# Tuning an antibody Fv against ParE

ParE is a bacterial plasmid stabilization protein, the toxin of a toxin-antitoxin pair.

Target sequence: MTAYGLSLAAEDDLRGIWRYTYDTWGAEQADKYFDQIEACCDAVGAGRARYKSFSALPDGVQIHRCERHYIVWLVGERPIIIAILHERMDFVQRLKDRF

Starting Fv: VH: QVQLVQSGAEVKKPGSSVKVSCKASGGTFYEHVFSWVRQAPGQGLEWMGWIGPMLNKPNYAQKFQGRVIITADESSNTAYMELNSLKSEDTAVYYCAKIAIYDYSSSYGESVRAFDIWGQGTMVTVSS VL: DIVLTQTPLSLPVSLGDQASISCRSSQSLLHSDGNTYLHWYLQKPGQSPKLLIYKVSNRFSGVPDRFSGSGSGTDFTLKISRVEAEDLGVYFCSQVDESRKYTFGAGTKLELK

Co-folded model of the target and the binder:
Amino acid sequence: MTAYGLSLAAEDDLRGIWRYTYDTWGAEQADKYFDQIEACCDAVGAGRARYKSFSALPDGVQIHRCERHYIVWLVGERPIIIAILHERMDFVQRLKDRF
Amino acid sequence: QVQLVQSGAEVKKPGSSVKVSCKASGGTFYEHVFSWVRQAPGQGLEWMGWIGPMLNKPNYAQKFQGRVIITADESSNTAYMELNSLKSEDTAVYYCAKIAIYDYSSSYGESVRAFDIWGQGTMVTVSS
Amino acid sequence: DIVLTQTPLSLPVSLGDQASISCRSSQSLLHSDGNTYLHWYLQKPGQSPKLLIYKVSNRFSGVPDRFSGSGSGTDFTLKISRVEAEDLGVYFCSQVDESRKYTFGAGTKLELK
Repeated sequence: MTAYGLSLAAEDDLRGIWRYTYDTWGAEQADKYFDQIEACCDAVGAGRARYKSFSALPDGVQIHRCERHYIVWLVGERPIIIAILHERMDFVQRLKDRF
Repeated sequence: QVQLVQSGAEVKKPGSSVKVSCKASGGTFYEHVFSWVRQAPGQGLEWMGWIGPMLNKPNYAQKFQGRVIITADESSNTAYMELNSLKSEDTAVYYCAKIAIYDYSSSYGESVRAFDIWGQGTMVTVSS
Repeated sequence: DIVLTQTPLSLPVSLGDQASISCRSSQSLLHSDGNTYLHWYLQKPGQSPKLLIYKVSNRFSGVPDRFSGSGSGTDFTLKISRVEAEDLGVYFCSQVDESRKYTFGAGTKLELK
């Protein structure tokens, strides 16, 4: 059991990132980027990630910038990552159905 | 419907540089791949390189390696191509184009890798 | 670099003729993923190129069924069953290789006799 959970929606986000990066640049570049995302997820699970809260997000939701994506999670003893969104996405719109 | 609008024509002296812009609208910029292709007067098409904005990492044609810089600015939904050390043989129309990675009309997203949307072109003239 | 050789370079036709344009590659275009990324573009006078056929034989959206593509390996053909005035222009084949780099053929100008 990892130190964090992934919602089904966050798994879909990660799958989309993998497909785009693999198909665009190939396996080497995709592997490097996913190692970085996984390291950020591990840091979230260990409580080591620097985080922010936005006033437009519900209480108990935190975010961390990981390279060109934001990792979004529900706080708790075992954080649940609910989204991995590109830095230019409208977070309020993208997150409204994920709580 | 993605639309690509390029910057206006340029006249340059040999040895200088040019930077052509390509503004994308009607889609999600960071999920596309943008390519640059040039055409000298009366000549064929010549691929220069492409960029995927998600990682901001380009792929260049060997001929242009070291002279071309392709970038993407997500804040303005704009791709750029800069060509340095211009010569008279660089006189051409410069096109940006979007690469269709997949055919999303299929349930599995069949791989495509063709230029499906083209900008209007930017004439760059290099003369003394 | 994969070289694409188009023949003929100029193809004079009368309206209503059949037309056939060849594209031959310096090596097989069959990719390790099983696809053949051989594409055809049409550039009408004064216009940007437009995608016509992708992956050998697939007509792009809005392309009339008088256009057809065929071939495999190194030899590819674009056919126009009945040439119309709007078909005049320069036809380019293109490919993308395993390193995701592109090349184009030199073009075939379809023009009236």

The site is a mostly helical stretch around Y20, D23, T24 and W25, beside a patch containing R68, H69 and H86. Antibody residues are marked heavy or light and numbered sequentially along each chain; unmarked residues are ParE's.

All structures and binding outcomes here come from a prediction model, not from measurement. Each trial modifies the template, the best design so far, and is compared with it.

## Trial 1

The substitutions are heavy L55N, Y102R and G109I. The leucine packs on T21, W25 and Y33, the tyrosine contacts R19 and D23, and the glycine's backbone hydrogen-bonds to R19.

The variant is predicted to bind more weakly and has no reliable pose. Polar asparagine may suit that aromatic surface poorly.

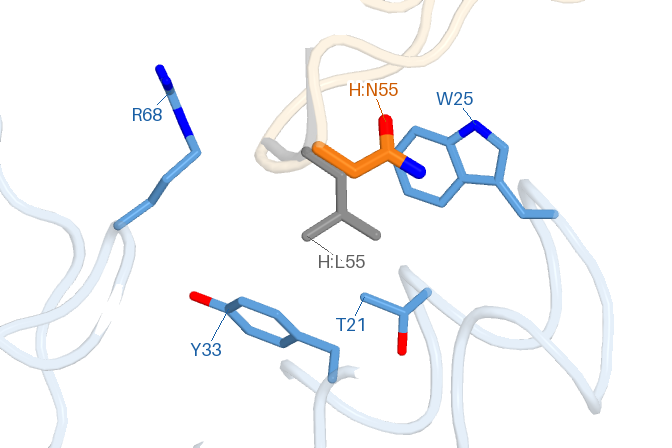
Heavy L55N overlaid on the template's pose near T21, W25 and Y33, with old side chains gray, new ones orange and target residues blue. In every panel, a dashed line is a polar contact in that particular model; the text follows the consensus of the predictions, so the two can differ.

## Trial 2

Heavy Y30H, G52S and Y102G alter a tyrosine resting on H86 and M89, a glycine grazing Y20 and W25, and the tyrosine hydrogen-bonded to D23.

By the model, binding is less likely. No placement is dependable, but losing both tyrosines plausibly costs packing surface.

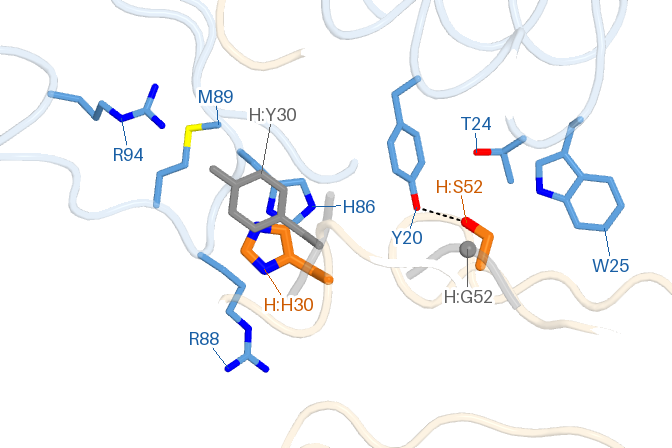
Heavy Y30H and G52S with Y20, W25, H86 and M89.

## Trial 3

Heavy G52K changes the glycine near Y20 and W25, while heavy Y108F and G109Y change residues whose backbones hydrogen-bond to R19.

Predicted binding weakens, and the pose is uncertain. Large side chains in place of glycines could crowd the interface or reshape the loops.

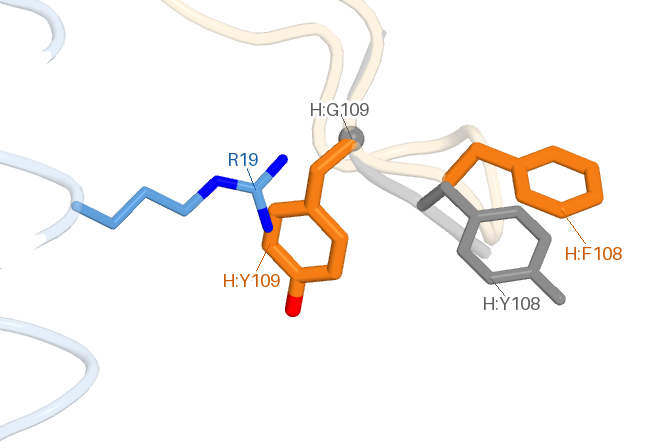
Heavy G109Y and Y108F overlaid on the template's pose beside R19.

## Trial 4

Next come heavy Y30F, H32Y and L55K. The tyrosine lies on H86 and M89, the histidine makes a backbone hydrogen bond to Y20, and the leucine covers T21, W25 and Y33.

This combination is less likely to bind, by the model, and finds no convincing pose. Burying lysine's charge is one possible cost.

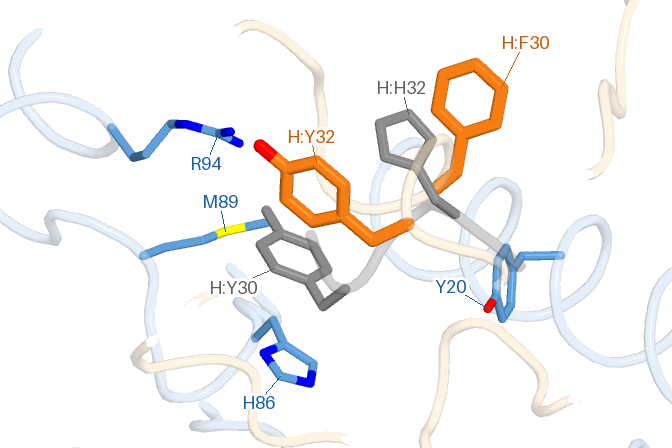
Heavy Y30F and H32Y overlaid on the template's pose near Y20, H86 and M89.

## Trial 5

Heavy Y30N, L55S and Y102V replace side chains packed on H86 and M89, on T21, W25 and Y33, and on R19 and D23, respectively.

The prediction is weaker binding, with no trustworthy pose. Every replacement is smaller, so lost packing is a reasonable guess.

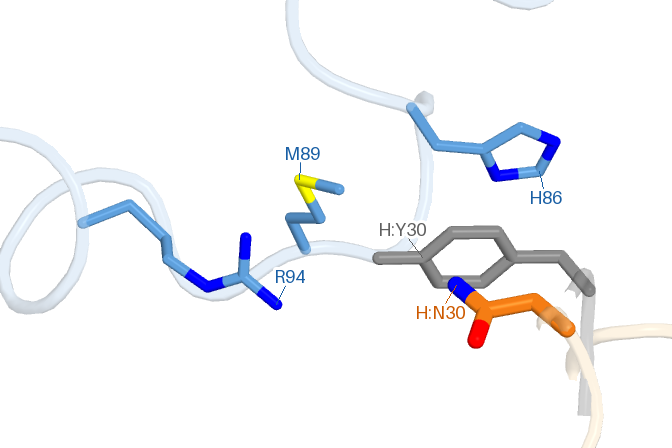
Heavy Y30N overlaid on the template's pose near H86, M89 and R94.

## Trial 6

This trial combines heavy G52A, L55F and I101W. The glycine and leucine both border W25, and the isoleucine just brushes D23.

The Fv is predicted to bind more weakly and cannot be placed with confidence. The replacements are all hydrophobic but larger, so shape may be the problem.

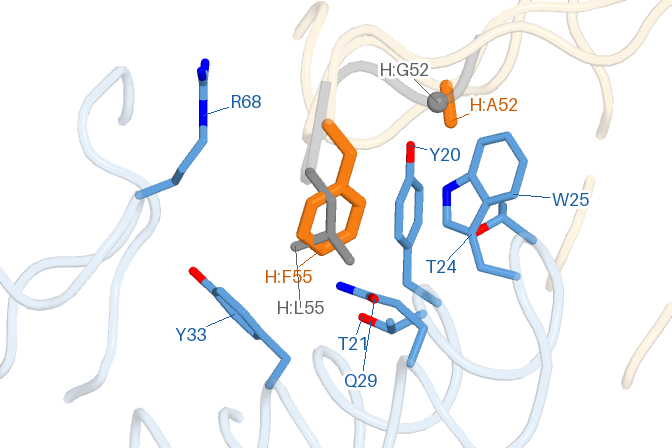
Heavy L55F and G52A with Y20, T21, W25 and Y33.

## Trial 7

Heavy V33M and G52F enlarge residues that lightly touch Y20. Heavy K57M replaces a lysine that packs on W25 and Q29 and hydrogen-bonds to W25 through the backbone.

The model rates binding less likely and leaves the pose unresolved. Added bulk may hold the antibody off the helix.

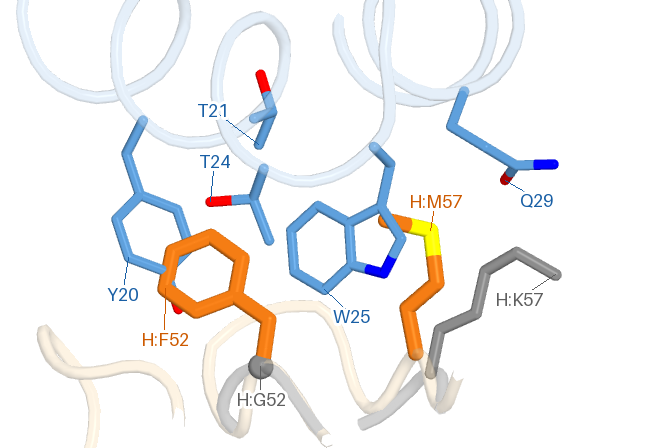
Heavy K57M and G52F overlaid on the template's pose near Y20, W25 and Q29.

## Trial 8

The starting design now receives heavy P53I, Y104K and V112T. The proline skims R68, and the others have no stable contact.

This variant is predicted to bind much more tightly and becomes the template. Heavy K104 forms a salt bridge with D13, despite the positive R98 nearby. Heavy I53 still skims R68, and heavy T112 stays off the target. Elsewhere, heavy I101 settles on Y20 and D23 as heavy Y102 leaves D23. The salt bridge is an attractive explanation, though a rearranged CDR-H3 could also contribute.

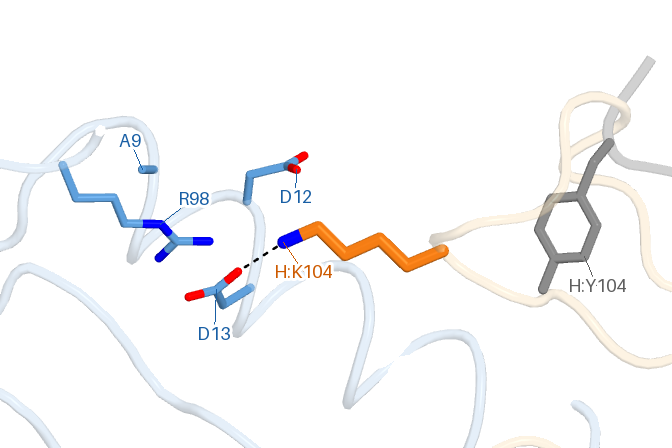
Heavy Y104K with D12, D13 and R98, the old binder overlaid on the new pose.

## Trial 9

Heavy G52S, I53T and N56Y all fall in CDR-H2. The glycine grazes T24 and W25, and the others graze R68.

Binding becomes far less likely, by the model, with no credible pose. Such slight contacts do not explain the drop; loop shape might.

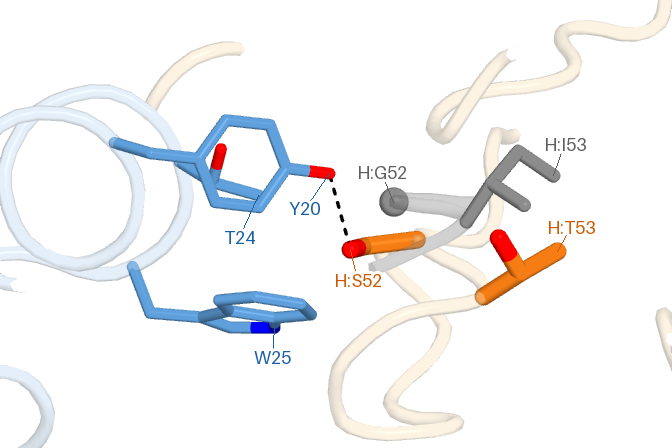
Heavy G52S and I53T with Y20, T24 and W25.

## Trial 10

Heavy G52T, L55A and K57S all border W25. The leucine also packs on Q29 and Y33, and the lysine hydrogen-bonds to Q29.

Much weaker binding is predicted, without a settled pose. Shortening the leucine and lysine probably strips cover from W25.

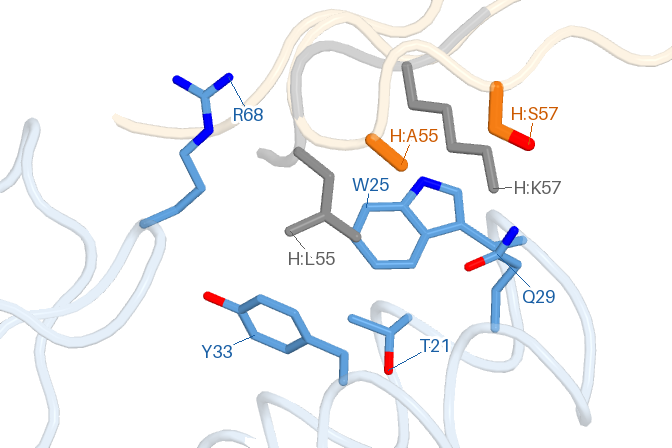
Heavy L55A and K57S with W25, Q29 and Y33.

## Trial 11

Heavy V33A trims a valine packed on T24, heavy G52S alters the glycine beside it, and heavy K57R swaps the lysine on W25 and Q29.

The design is predicted to bind far more weakly. The serine gains a hydrogen bond to Y20, but the alanine hardly reaches T24, and the arginine lacks the backbone bond to W25. Heavy L55 also slips off Q29. These losses may outweigh the new contacts.

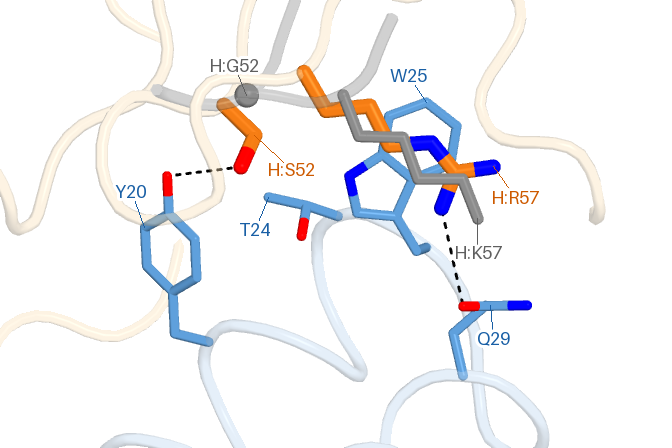
Heavy K57R and G52S with Y20, T24, W25 and Q29.

## Trial 12

Heavy Y30K replaces a tyrosine that now packs on H86, R88 and M89 and hydrogen-bonds to R94. Light R100K replaces an arginine bonded to the backbones of Y22 and D23.

By the model, this pair is much less likely to bind. The pose changes, putting heavy K30 on W18 and light K100 on S7. Lysine has neither tyrosine's ring nor arginine's spread of hydrogen-bond donors, so either anchor may have given way.

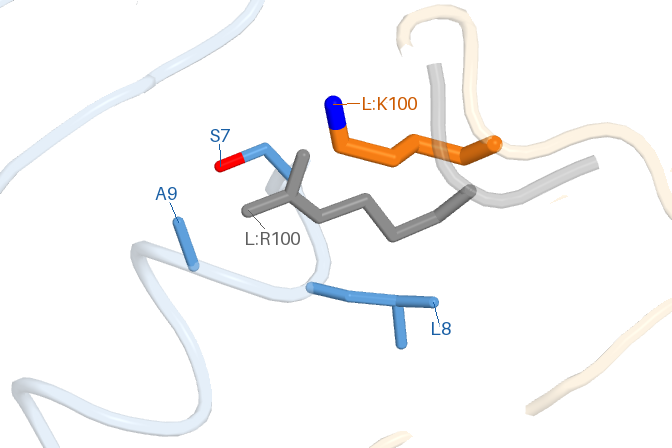
Light R100K with S7, L8 and A9, the old binder overlaid on the new pose.

## Trial 13

Heavy F115L and light H31D change residues with no lasting target contact.

Predicted binding tightens, making this the template. Light D31 hydrogen-bonds to Y22, whose hydroxyl is a natural partner for a carboxylate. Heavy L115 makes no contact, while heavy E31 gains a salt bridge with R94. The aspartate may help directly, but an indirect effect of the leucine remains possible.

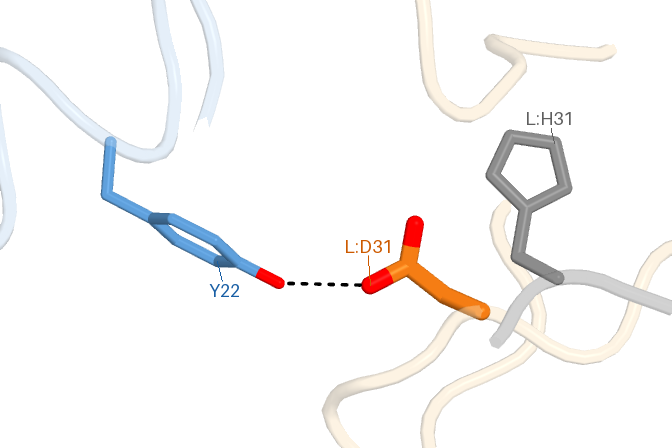
Light H31D beside Y22.

## Trial 14

Heavy L55T changes the leucine now packed on W25, Y33 and R68, with a backbone bond to R68. Heavy G109L changes a glycine now clear of the target.

The variant is predicted to bind much more weakly, and its pose is unreliable. Threonine may be too short, or CDR-H3 may need glycine's flexibility.

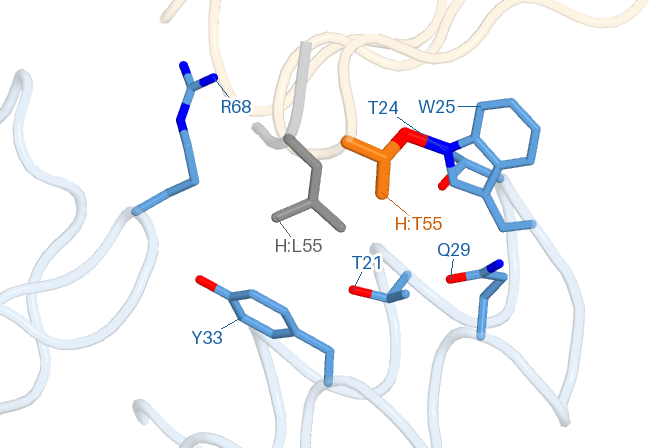
Heavy L55T with W25, Y33 and R68.

## Trial 15

Heavy L55F revisits the leucine on W25, Y33 and R68, alongside heavy N59K, whose asparagine brushes T24.

The model finds binding far less likely. The phenylalanine packs on T21, W25, Y33 and R68 but loses the backbone bond, and the lysine touches nothing steadily. Heavy E31's salt bridge and heavy W50's bond to T24 also disappear. The ring may shift its neighbors, though the lysine could share responsibility.

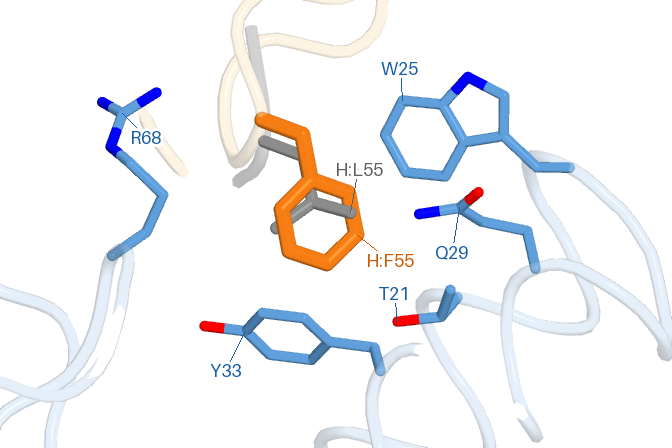
Heavy L55F with T21, W25, Y33 and R68.

## Trial 16

Heavy E31S replaces the glutamate paired with R94, heavy H32L the histidine backbone-bonded to Y20, and heavy N56D an asparagine grazing R68.

This design is predicted to bind more tightly and is kept. Heavy S31 now makes the backbone bond to Y20, which heavy L32 only brushes, and heavy D56 still grazes R68. Heavy W50 and M54 gain packing on W25, and heavy M54 on H86. Better seating may outweigh the lost salt bridge, though no substitution can be credited alone.

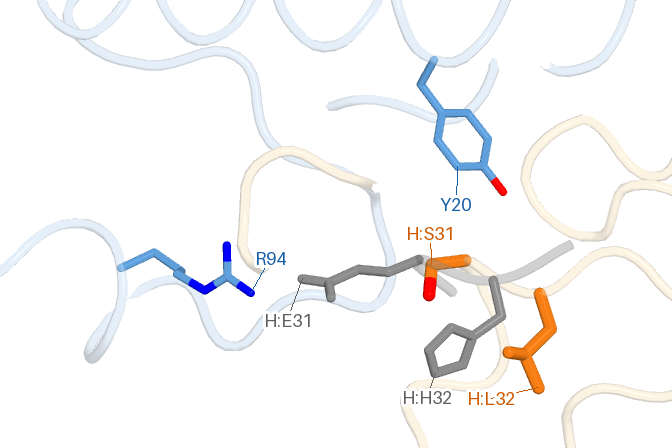
Heavy E31S and H32L with Y20 and R94.

## What ParE wants from a binder

The best design combines trials 8, 13 and 16 and is predicted to bind much more tightly than the start.

Final Fv: VH: QVQLVQSGAEVKKPGSSVKVSCKASGGTFYSLVFSWVRQAPGQGLEWMGWIGIMLDKPNYAQKFQGRVIITADESSNTAYMELNSLKSEDTAVYYCAKIAIYDKSSSYGESTRALDIWGQGTMVTVSS VL: DIVLTQTPLSLPVSLGDQASISCRSSQSLLDSDGNTYLHWYLQKPGQSPKLLIYKVSNRFSGVPDRFSGSGSGTDFTLKISRVEAEDLGVYFCSQVDESRKYTFGAGTKLELK

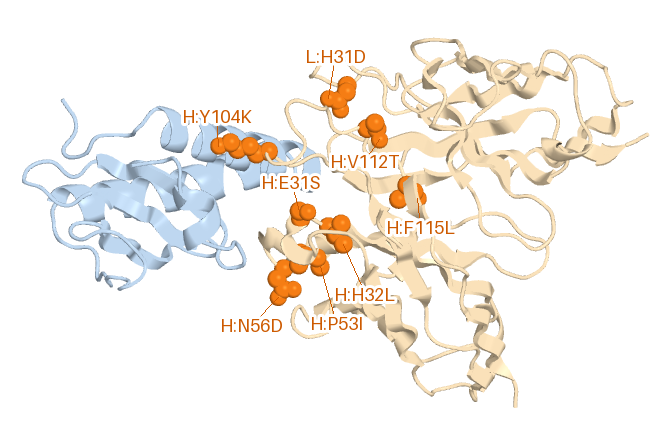
The final complex, with ParE pale blue, the Fv pale orange and side chains that differ from the start as orange spheres.

The predictions favor a hydrophobic center, with heavy W50, M54 and L55 and the long side chain of heavy K57 around W25, and heavy I101 on Y20. They favor tyrosine at heavy 30, covering H86, R88 and M89 and bonding to R94.

Around that center, they favor complementary charges: heavy K104 against D12 and D13, heavy R113 against D23, and heavy E74 against R68 and R88. Light R100 supplies hydrogen bonds to the backbones of Y22 and D23.

They disfavor replacing heavy Y30, G52, L55 or K57, even conservatively, since every variant that does so fares worse. Because substitutions always come in groups, these preferences remain inferences. The predicted gains come from changing peripheral positions while keeping that core.